# Reshaping a minibinder against a Pseudoalteromonas acyloxyacyl hydrolase

Target, acyloxyacyl hydrolase from an unclassified Pseudoalteromonas (possibly a single domain): MKKIFYSFTLITSIFSPHILAEESSSFSVGVTGWAVFDNFDHFAIHLDYEYEAIESLWGIQPRAIMILAEQNQQYIGIGAAKTYTINKNWDWGIATHMGYARNIDVLGYDLEFYSFIFAKYKISEVHRLRGELGHISNAGFGKTNPGSESIVLSYSYHF

Starting binder, 88 residues: SKVDREILRVHLMKFVAMPFHDFARSILNKLIRRAKDAADKAGGEVRDELNDLIDDLKDLRAEVDDAYDALVDALDDELDELERMRRQ

Predicted starting complex, target first:
């Protein structure tokens, strides 16, 4: 019980006054399978832009994402991320987005929240790999909320 | 002002907690469904173990809901205090 409460508190700490990592801007390309707990039957490409960490915004990185999946399924969202340093080679963090889904009938509503936790490996300060476990849902704004989960592997170019 | 900035921060904390609560519930609900399907096909000791797992997952889901509710309540209390400070 206490561990779960601390997990939620940690997630909301992305808005804390502490700046834990100084992240540069990046562009990333990722590949994923959606519906990971049902079957890996929905291949997608993720494109995202992640702006540098902004000290006056609690170290938050603004970001935009586009997901292009099979059968012309699309998602475009804007959101925020927070990155924490583990060591010289590894970071972890969370991100969340609010956005618009097109041609994704199984999600039940056009407004969708895409959220993920990630680990990022620093090949160098410029080249990084990111693994993500994510979830997209309408968070209850639709009549139904079936949701979907993803596992994403991304390459990030930092500049 | 500093009070206005803190009020915004707490509102954003509540906003971000919502989709992550949904994330946790979705995973647990899908794991419960998968365990139930497997238990229906199993017999004997394997079925008993799967039923125990289902019970543990339901307990964990209740704990996730309780933790989320407690966090939201704490954030609402902080907002009430900050709003009182702002009106002075």
């Amino acid at each position: 019980m206490k561990k779960i409460f601390y997990s939620f508190t940690l997630i909301t700490s992305i808005f804390s006054p502490h700046i834990l990592a100084e992240e540069s801007s990046s562009f990333s390309v990722g590949v994923t399978g959606w519906a990971v707990f049902d079957n890996f039957d929905h291949f997608a490409i993720h494109l995202d832009y992640e702006y540098e960490a902004i000290e006056s915004l609690w170290g938050i990185q603004p970001r935009a994402i586009m997901i292009l999946a099979e059968q012309n399924q699309q998602y475009i969202g804007i959101g925020a991320a927070k990155t924490y340093t583990i060591n010289k080679n590894w970071d972890w963090g969370i991100a969340t987005h609010m956005g618009y889904a097109r041609n994704i009938d199984v999600l039940g509503y056009d407004l969708e929240f895409y959220s993920f936790i990630f680990a990022k490996y620093k090949i160098s300060e410029v080249h990084r790999l990111r693994g993500e476990l994510g979830h997209i849902s309408n968070a209850g704004f639709g009549k139904t909320n079936p949701g979907s989960e993803s596992i994403v592997l991304s390459y990030s170019y930092h500049f | 002002s500093k009070v206005d900035r803190e009020i915004l921060r707490v509102h954003l904390m509540k906003f971000v907690a919502m989709p992550f609560h949904d994330f946790a519930r979705s995973i647990l609900n899908k794991l419960i469904r998968r365990a139930k399907d497997a238990a229906d096909k199993a017999g004997g000791e394997v079925r008993d173990e799967l039923n125990d797992l289902i019970d543990d997952l339901k307990d964990l889901r209740a704990e996730v809901d309780d933790a989320y509710d407690a966090l939201v309540d704490a954030l609402d209390d902080e907002l009430d205090e900050l709003e009182r400070m702002r009106r002075q």

The binder's first helix ran from target Phe15 and Trp58, across a strand surface including Phe113, Leu133 and His135, to the loop bearing Phe37 and Asp38. Its second helix lay against the target's N-terminal segment.

Every structure and binding effect described here was computed, not measured. Each variant was compared with its parent, the best design up to that point.

## 1. p.Met13Ala

Relative to the parent, p.Met13Ala was predicted to bind about the same. In the first helix, Met13 had rested against target Thr12 and Phe15, and alanine kept only the Phe15 contact. The long side chain therefore seemed dispensable. The parent was retained.

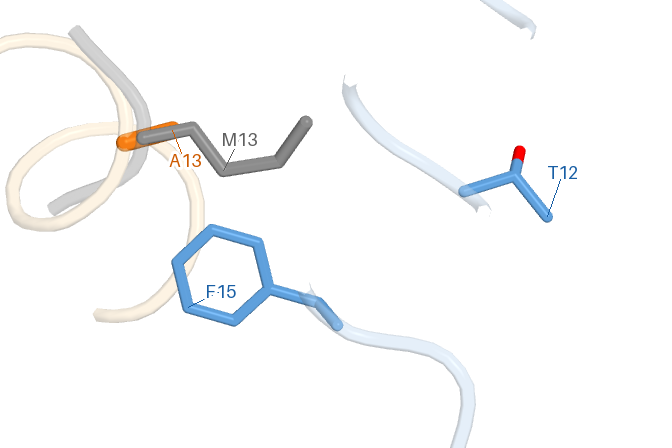
The p.Met13Ala mutation beside target Thr12 and Phe15, with the old side chain gray, the new one orange and target residues blue. Throughout, dashed lines are the polar contacts of just the one model drawn; a bond that most other predictions lack is treated as absent in the text.

## 2. p.Glu63Asp

In the p.Glu63Asp variant, predicted recognition of the target roughly equalled the parent's. Glu63, in the second helix, had hydrogen-bonded to the backbone of target Met1, whereas the shorter aspartate only grazed Met1 and Ile4. A bond to a chain end, often a mobile region, was probably worth little. The mutation was not kept.

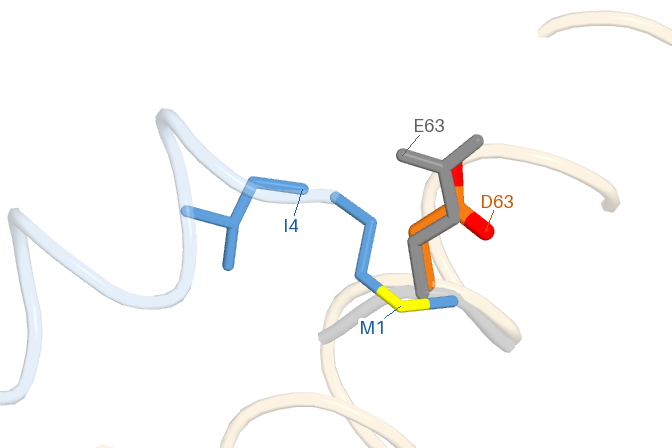
The p.Glu63Asp mutation with target Met1 and Ile4.

## 3. p.His21Leu/p.Arg34Leu

With p.His21Leu/p.Arg34Leu, the binder's modelled hold loosened sharply. In the parent, His21 had touched target Phe8, and Arg34 had hydrogen-bonded to the backbone of target Phe37, which a leucine side chain cannot do. The variant could not be placed reliably on the target, and neither mutation could be blamed individually. Both were discarded.

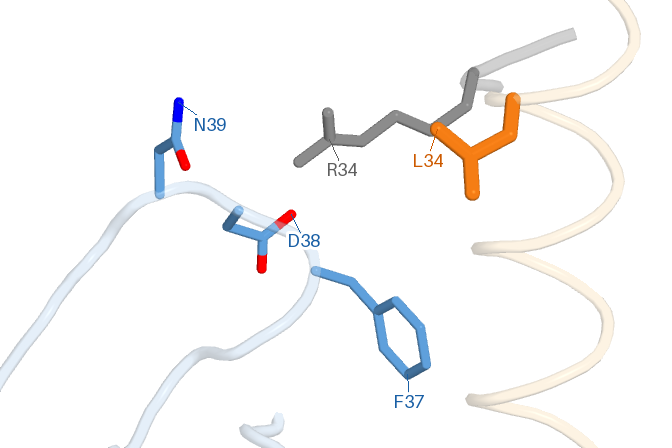
The p.Arg34Leu mutation with target Phe37, Asp38 and Asn39.

## 4. p.Leu12Thr/p.Phe23Ser

Predicted binding suffered with p.Leu12Thr/p.Phe23Ser. Leu12 had nestled against target Phe15 and Trp58, which threonine scarcely reached. Phe23 had covered target Leu133, Gly134 and His135, while serine met only His135, albeit with a hydrogen bond. That bond apparently could not offset the nonpolar packing lost across the two sites, and the parent stayed.

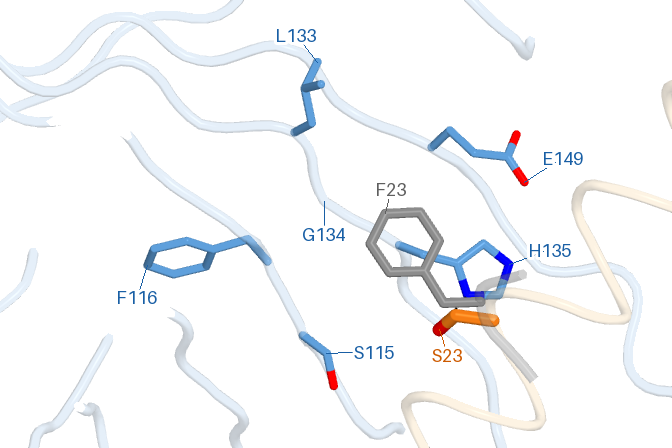
The p.Phe23Ser mutation with target residues including Leu133, Gly134 and His135.

## 5. p.Phe23Asp/p.Glu63Tyr

Set against the parent, p.Phe23Asp/p.Glu63Tyr was expected to bind far more weakly. No trustworthy arrangement of the complex emerged. Replacing the ring over target Leu133 and Gly134 with a carboxylate could have made burial costly, although the bulky tyrosine, replacing the glutamate that bonded to target Met1, may also have contributed. Neither was adopted.

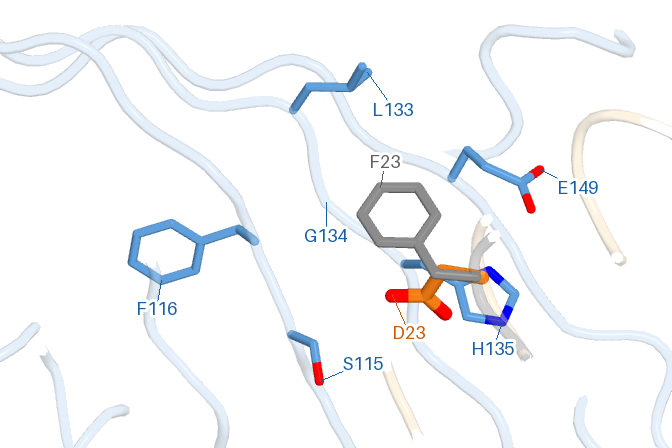
The p.Phe23Asp mutation, laid onto the earlier design's pose, with target residues including Leu133, Gly134 and His135.

## 6. p.Pro19Gln

Compared with the parent, p.Pro19Gln was predicted to bind better. Pro19, within the first helix, had only brushed target Thr96, Phe113 and Ser115. Glutamine settled against Phe113, while binder Met18 lost its contact with that ring. Proline lacks the backbone NH needed for helical hydrogen bonding, so its removal may also have steadied the helix. This variant became the parent.

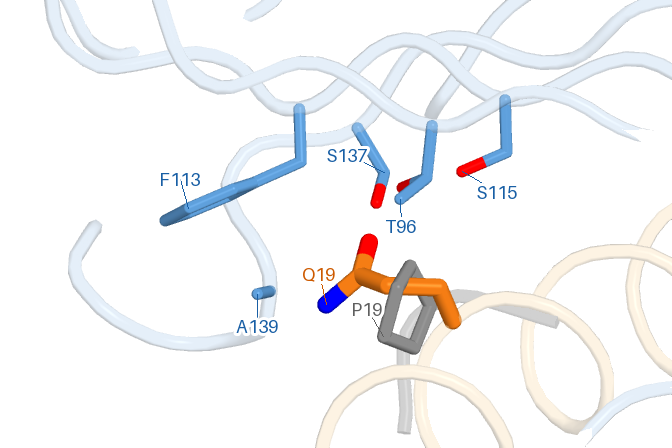
The p.Pro19Gln mutation with target residues including Thr96, Phe113 and Ser115.

## 7. p.Phe20Leu

In the p.Phe20Leu variant, computed recognition was poorer than in the parent. The Phe20 ring had spanned target Ile11, Ile94, Ser115 and Phe116, but leucine made only glancing contact with Leu10, Ile11 and Ile94. Hydrophobicity alone seemed insufficient without the reach of the ring. Phe20 was retained.

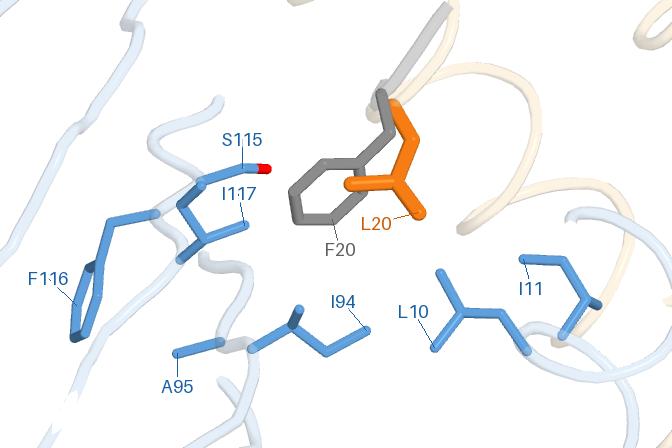
The p.Phe20Leu mutation with target residues including Ile11, Ile94, Ser115 and Phe116.

## 8. p.Arg5His/p.Ile27Trp

With p.Arg5His/p.Ile27Trp, the predicted hold on the target tightened. Arg5 had engaged target Ser56 and Trp58, whereas histidine found no stable partner. Ile27 had touched only target Phe37. Tryptophan added Leu133 and Glu149 and hydrogen-bonded to the Gly134 backbone, while binder Ser26 gained a bond to target His135.

The broad indole ring with its NH donor was the likelier source of the gain, though it was not introduced alone. Both mutations were carried forward.

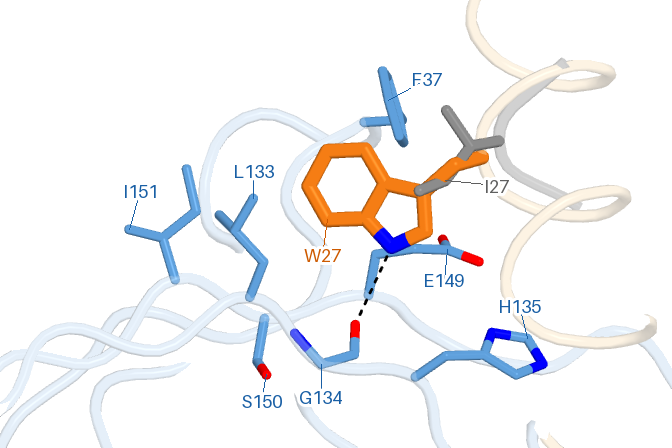
The p.Ile27Trp mutation with target residues including Phe37, Leu133, Gly134 and Glu149.

## 9. p.Trp27Met

As for p.Trp27Met, modelled binding suffered. Methionine still reached target Phe37 and Glu149 but lost Leu133 and the Gly134 hydrogen bond, and binder Ser26 released target His135. As a single mutation, this showed that tryptophan supplied something a flexible nonpolar chain did not. Trp27 stayed.

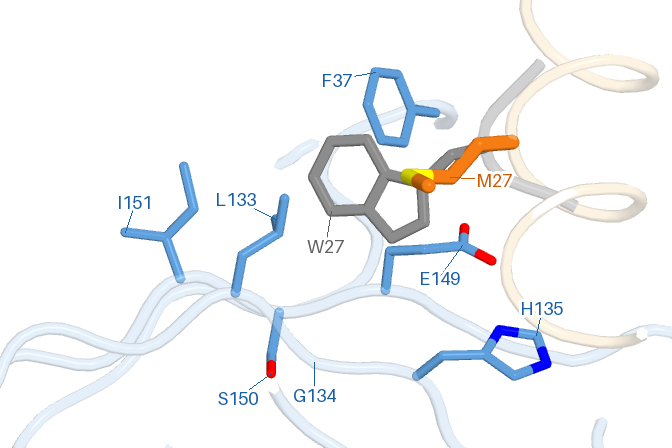
The p.Trp27Met mutation with target residues including Phe37, Leu133, Gly134 and Glu149.

## 10. p.Leu12Phe/p.Met13Gln

Between p.Leu12Phe/p.Met13Gln and the parent, the variant was predicted to bind tighter. Phe12 kept leucine's contact with target Phe15 and exchanged Trp58 for Ile60 and Ala80, while binder Leu8 took up Trp58 and His5 bonded to the target's Ser56 backbone. Gln13 touched target Phe15 but no longer Thr12.

The larger ring plausibly filled this hydrophobic patch better, although the two mutations were not separated. The pair became the new parent.

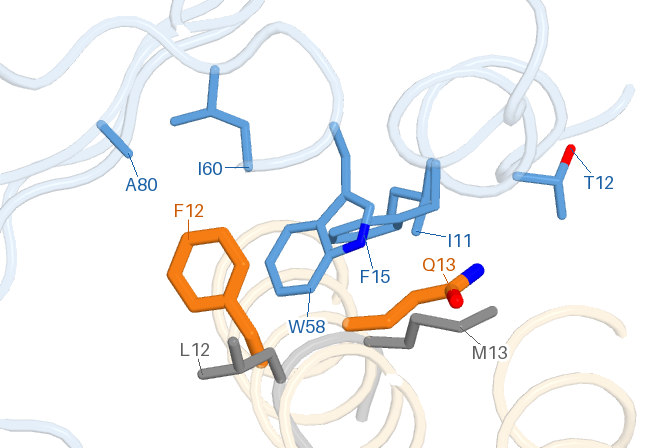
The p.Leu12Phe/p.Met13Gln mutations with target residues including Phe15, Trp58, Ile60 and Ala80.

## 11. p.Gln13Phe/p.Gln19Leu

Relative to the parent, p.Gln13Phe/p.Gln19Leu was expected to bind worse. Phe13 added target Trp58 to its Phe15 contact, and Leu19 met target Phe113 as glutamine had. However, binder Leu8 lost Trp58 and binder Phe12 lost Phe15. The new ring may have displaced its neighbours, though an effect of Leu19 could not be excluded. Both glutamines were kept.

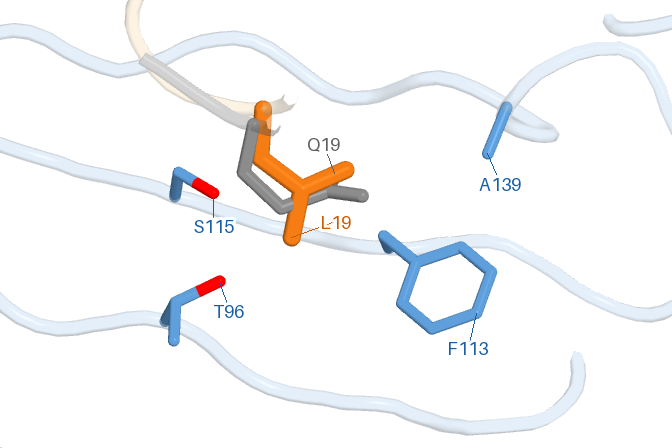
The p.Gln19Leu mutation with target Thr96, Phe113, Ser115 and Ala139.

## 12. p.Lys30Leu

In the p.Lys30Leu variant, predicted recognition was about equal to the parent's. Leucine preserved the packing against target Phe37 and Glu149 but gave up lysine's salt bridge to Glu149 and hydrogen bond to the Pro146 backbone. Those polar links seemed to add little, perhaps because water competed for them. The parent was unchanged.

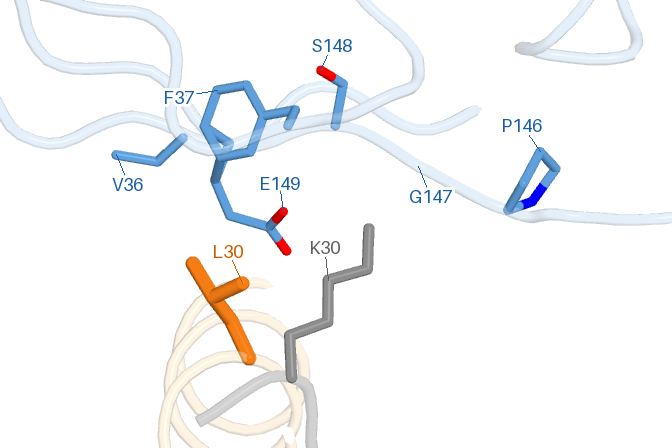
The p.Lys30Leu mutation with target residues including Phe37, Pro146 and Glu149.

## 13. p.Trp27Val

With p.Trp27Val, the computed hold loosened. Like methionine, valine touched target Phe37 and Glu149 but missed Leu133 and could not bond to Gly134. The link from binder Ser26 to target His135 vanished again, suggesting that tryptophan also helped seat the neighbouring helical turn. Valine was rejected.

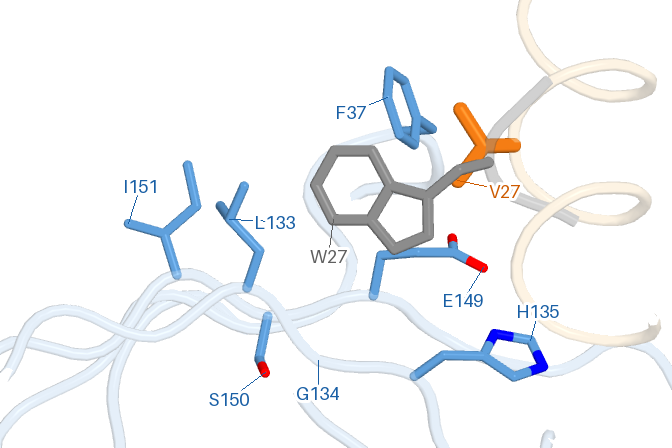
The p.Trp27Val mutation with target residues including Phe37, Leu133, Gly134 and Glu149.

## 14. p.Arg34Lys

Predicted binding was essentially unaffected by p.Arg34Lys. Like arginine, lysine lay against target Phe37 and hydrogen-bonded to its backbone. Either long, positively charged donor appeared to suit this end of the first helix. With no clear gain, Arg34 remained.

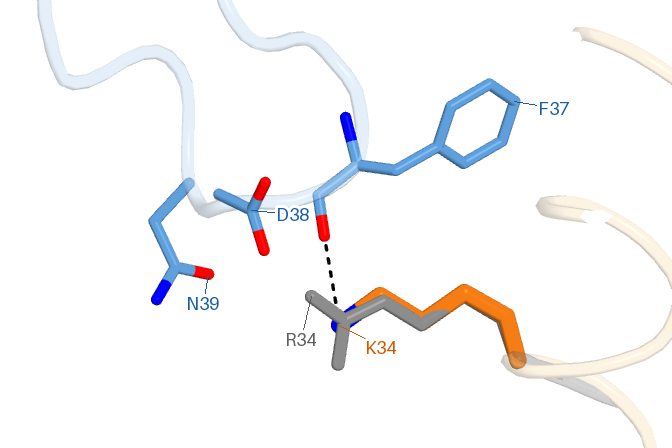
The p.Arg34Lys mutation with target Phe37, Asp38 and Asn39.

## 15. p.Trp27Phe/p.Arg34His

Against the parent, p.Trp27Phe/p.Arg34His was modelled as a far weaker binder. Phe27 retained only target Phe37, losing Leu133, Glu149 and the Gly134 bond. His34 kept the hydrogen bond to the Phe37 backbone but not the packing against that residue. A smaller ring without an NH probably could not replace tryptophan, though histidine may have deepened the loss. Both were discarded.

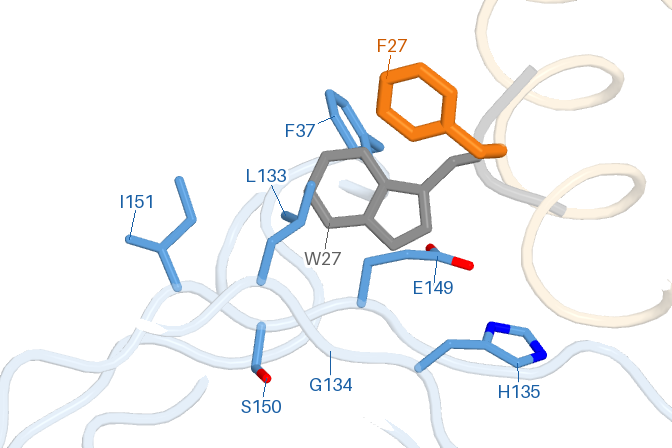
The p.Trp27Phe mutation with target residues including Phe37, Leu133, Gly134 and Glu149.

## 16. p.Ala70Asp

Relative to the parent, p.Ala70Asp was predicted to bind much the same. Ala70, in the second helix, had no persistent contact in the parent, while aspartate touched target Phe5. A carboxylate offers little to a nonpolar ring, which may explain why the contact brought no benefit. It was not carried forward.

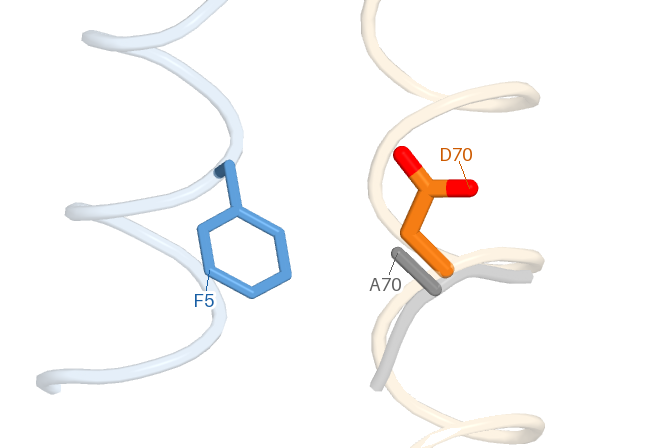
The p.Ala70Asp mutation with target Phe5.

## The resulting design

The best design overall was variant 10, carrying p.Arg5His/p.Leu12Phe/p.Met13Gln/p.Pro19Gln/p.Ile27Trp. It was predicted to bind far better than the starting design, through a confidently modelled interface.

Final sequence: SKVDHEILRVHFQKFVAMQFHDFARSWLNKLIRRAKDAADKAGGEVRDELNDLIDDLKDLRAEVDDAYDALVDALDDELDELERMRRQ

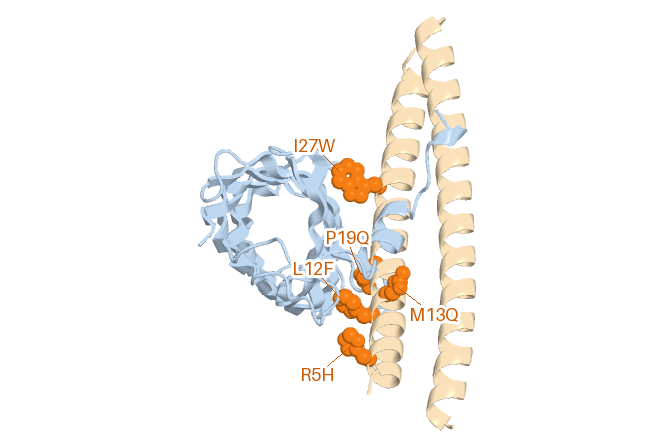
The whole final complex, with the target pale blue, the binder pale orange and side chains that differ from the start as orange spheres.

## What this target wants from a binder

The predictions favored large aromatic side chains along the binder's first helix. The best-supported were Phe20, against the target strands around Ile94 and Phe116, and Trp27, which spanned target Phe37, Leu133 and Glu149 while bonding to the Gly134 backbone. Paired mutations also pointed to Phe23 over target Leu133 and His135, and to Phe12 among target Phe15, Ile60 and Ala80.

Around these anchors, the models preferred glutamine to proline at binder position 19 and accepted either arginine or lysine at 34. Binder Asp22 and Ser26 supplied hydrogen bonds around target His135 but were never mutated. Alanine at 13, leucine at 30 and aspartate at 63 or 70 made little predicted difference.

The predictions argued against shrinking the aromatic anchors and, less directly, against making position 12 or 23 small and polar or replacing the long basic side chain at 34 with leucine or histidine. They also discouraged adding hydrophobic residues indiscriminately, as at 13 and 19 together, where neighbouring contacts were lost.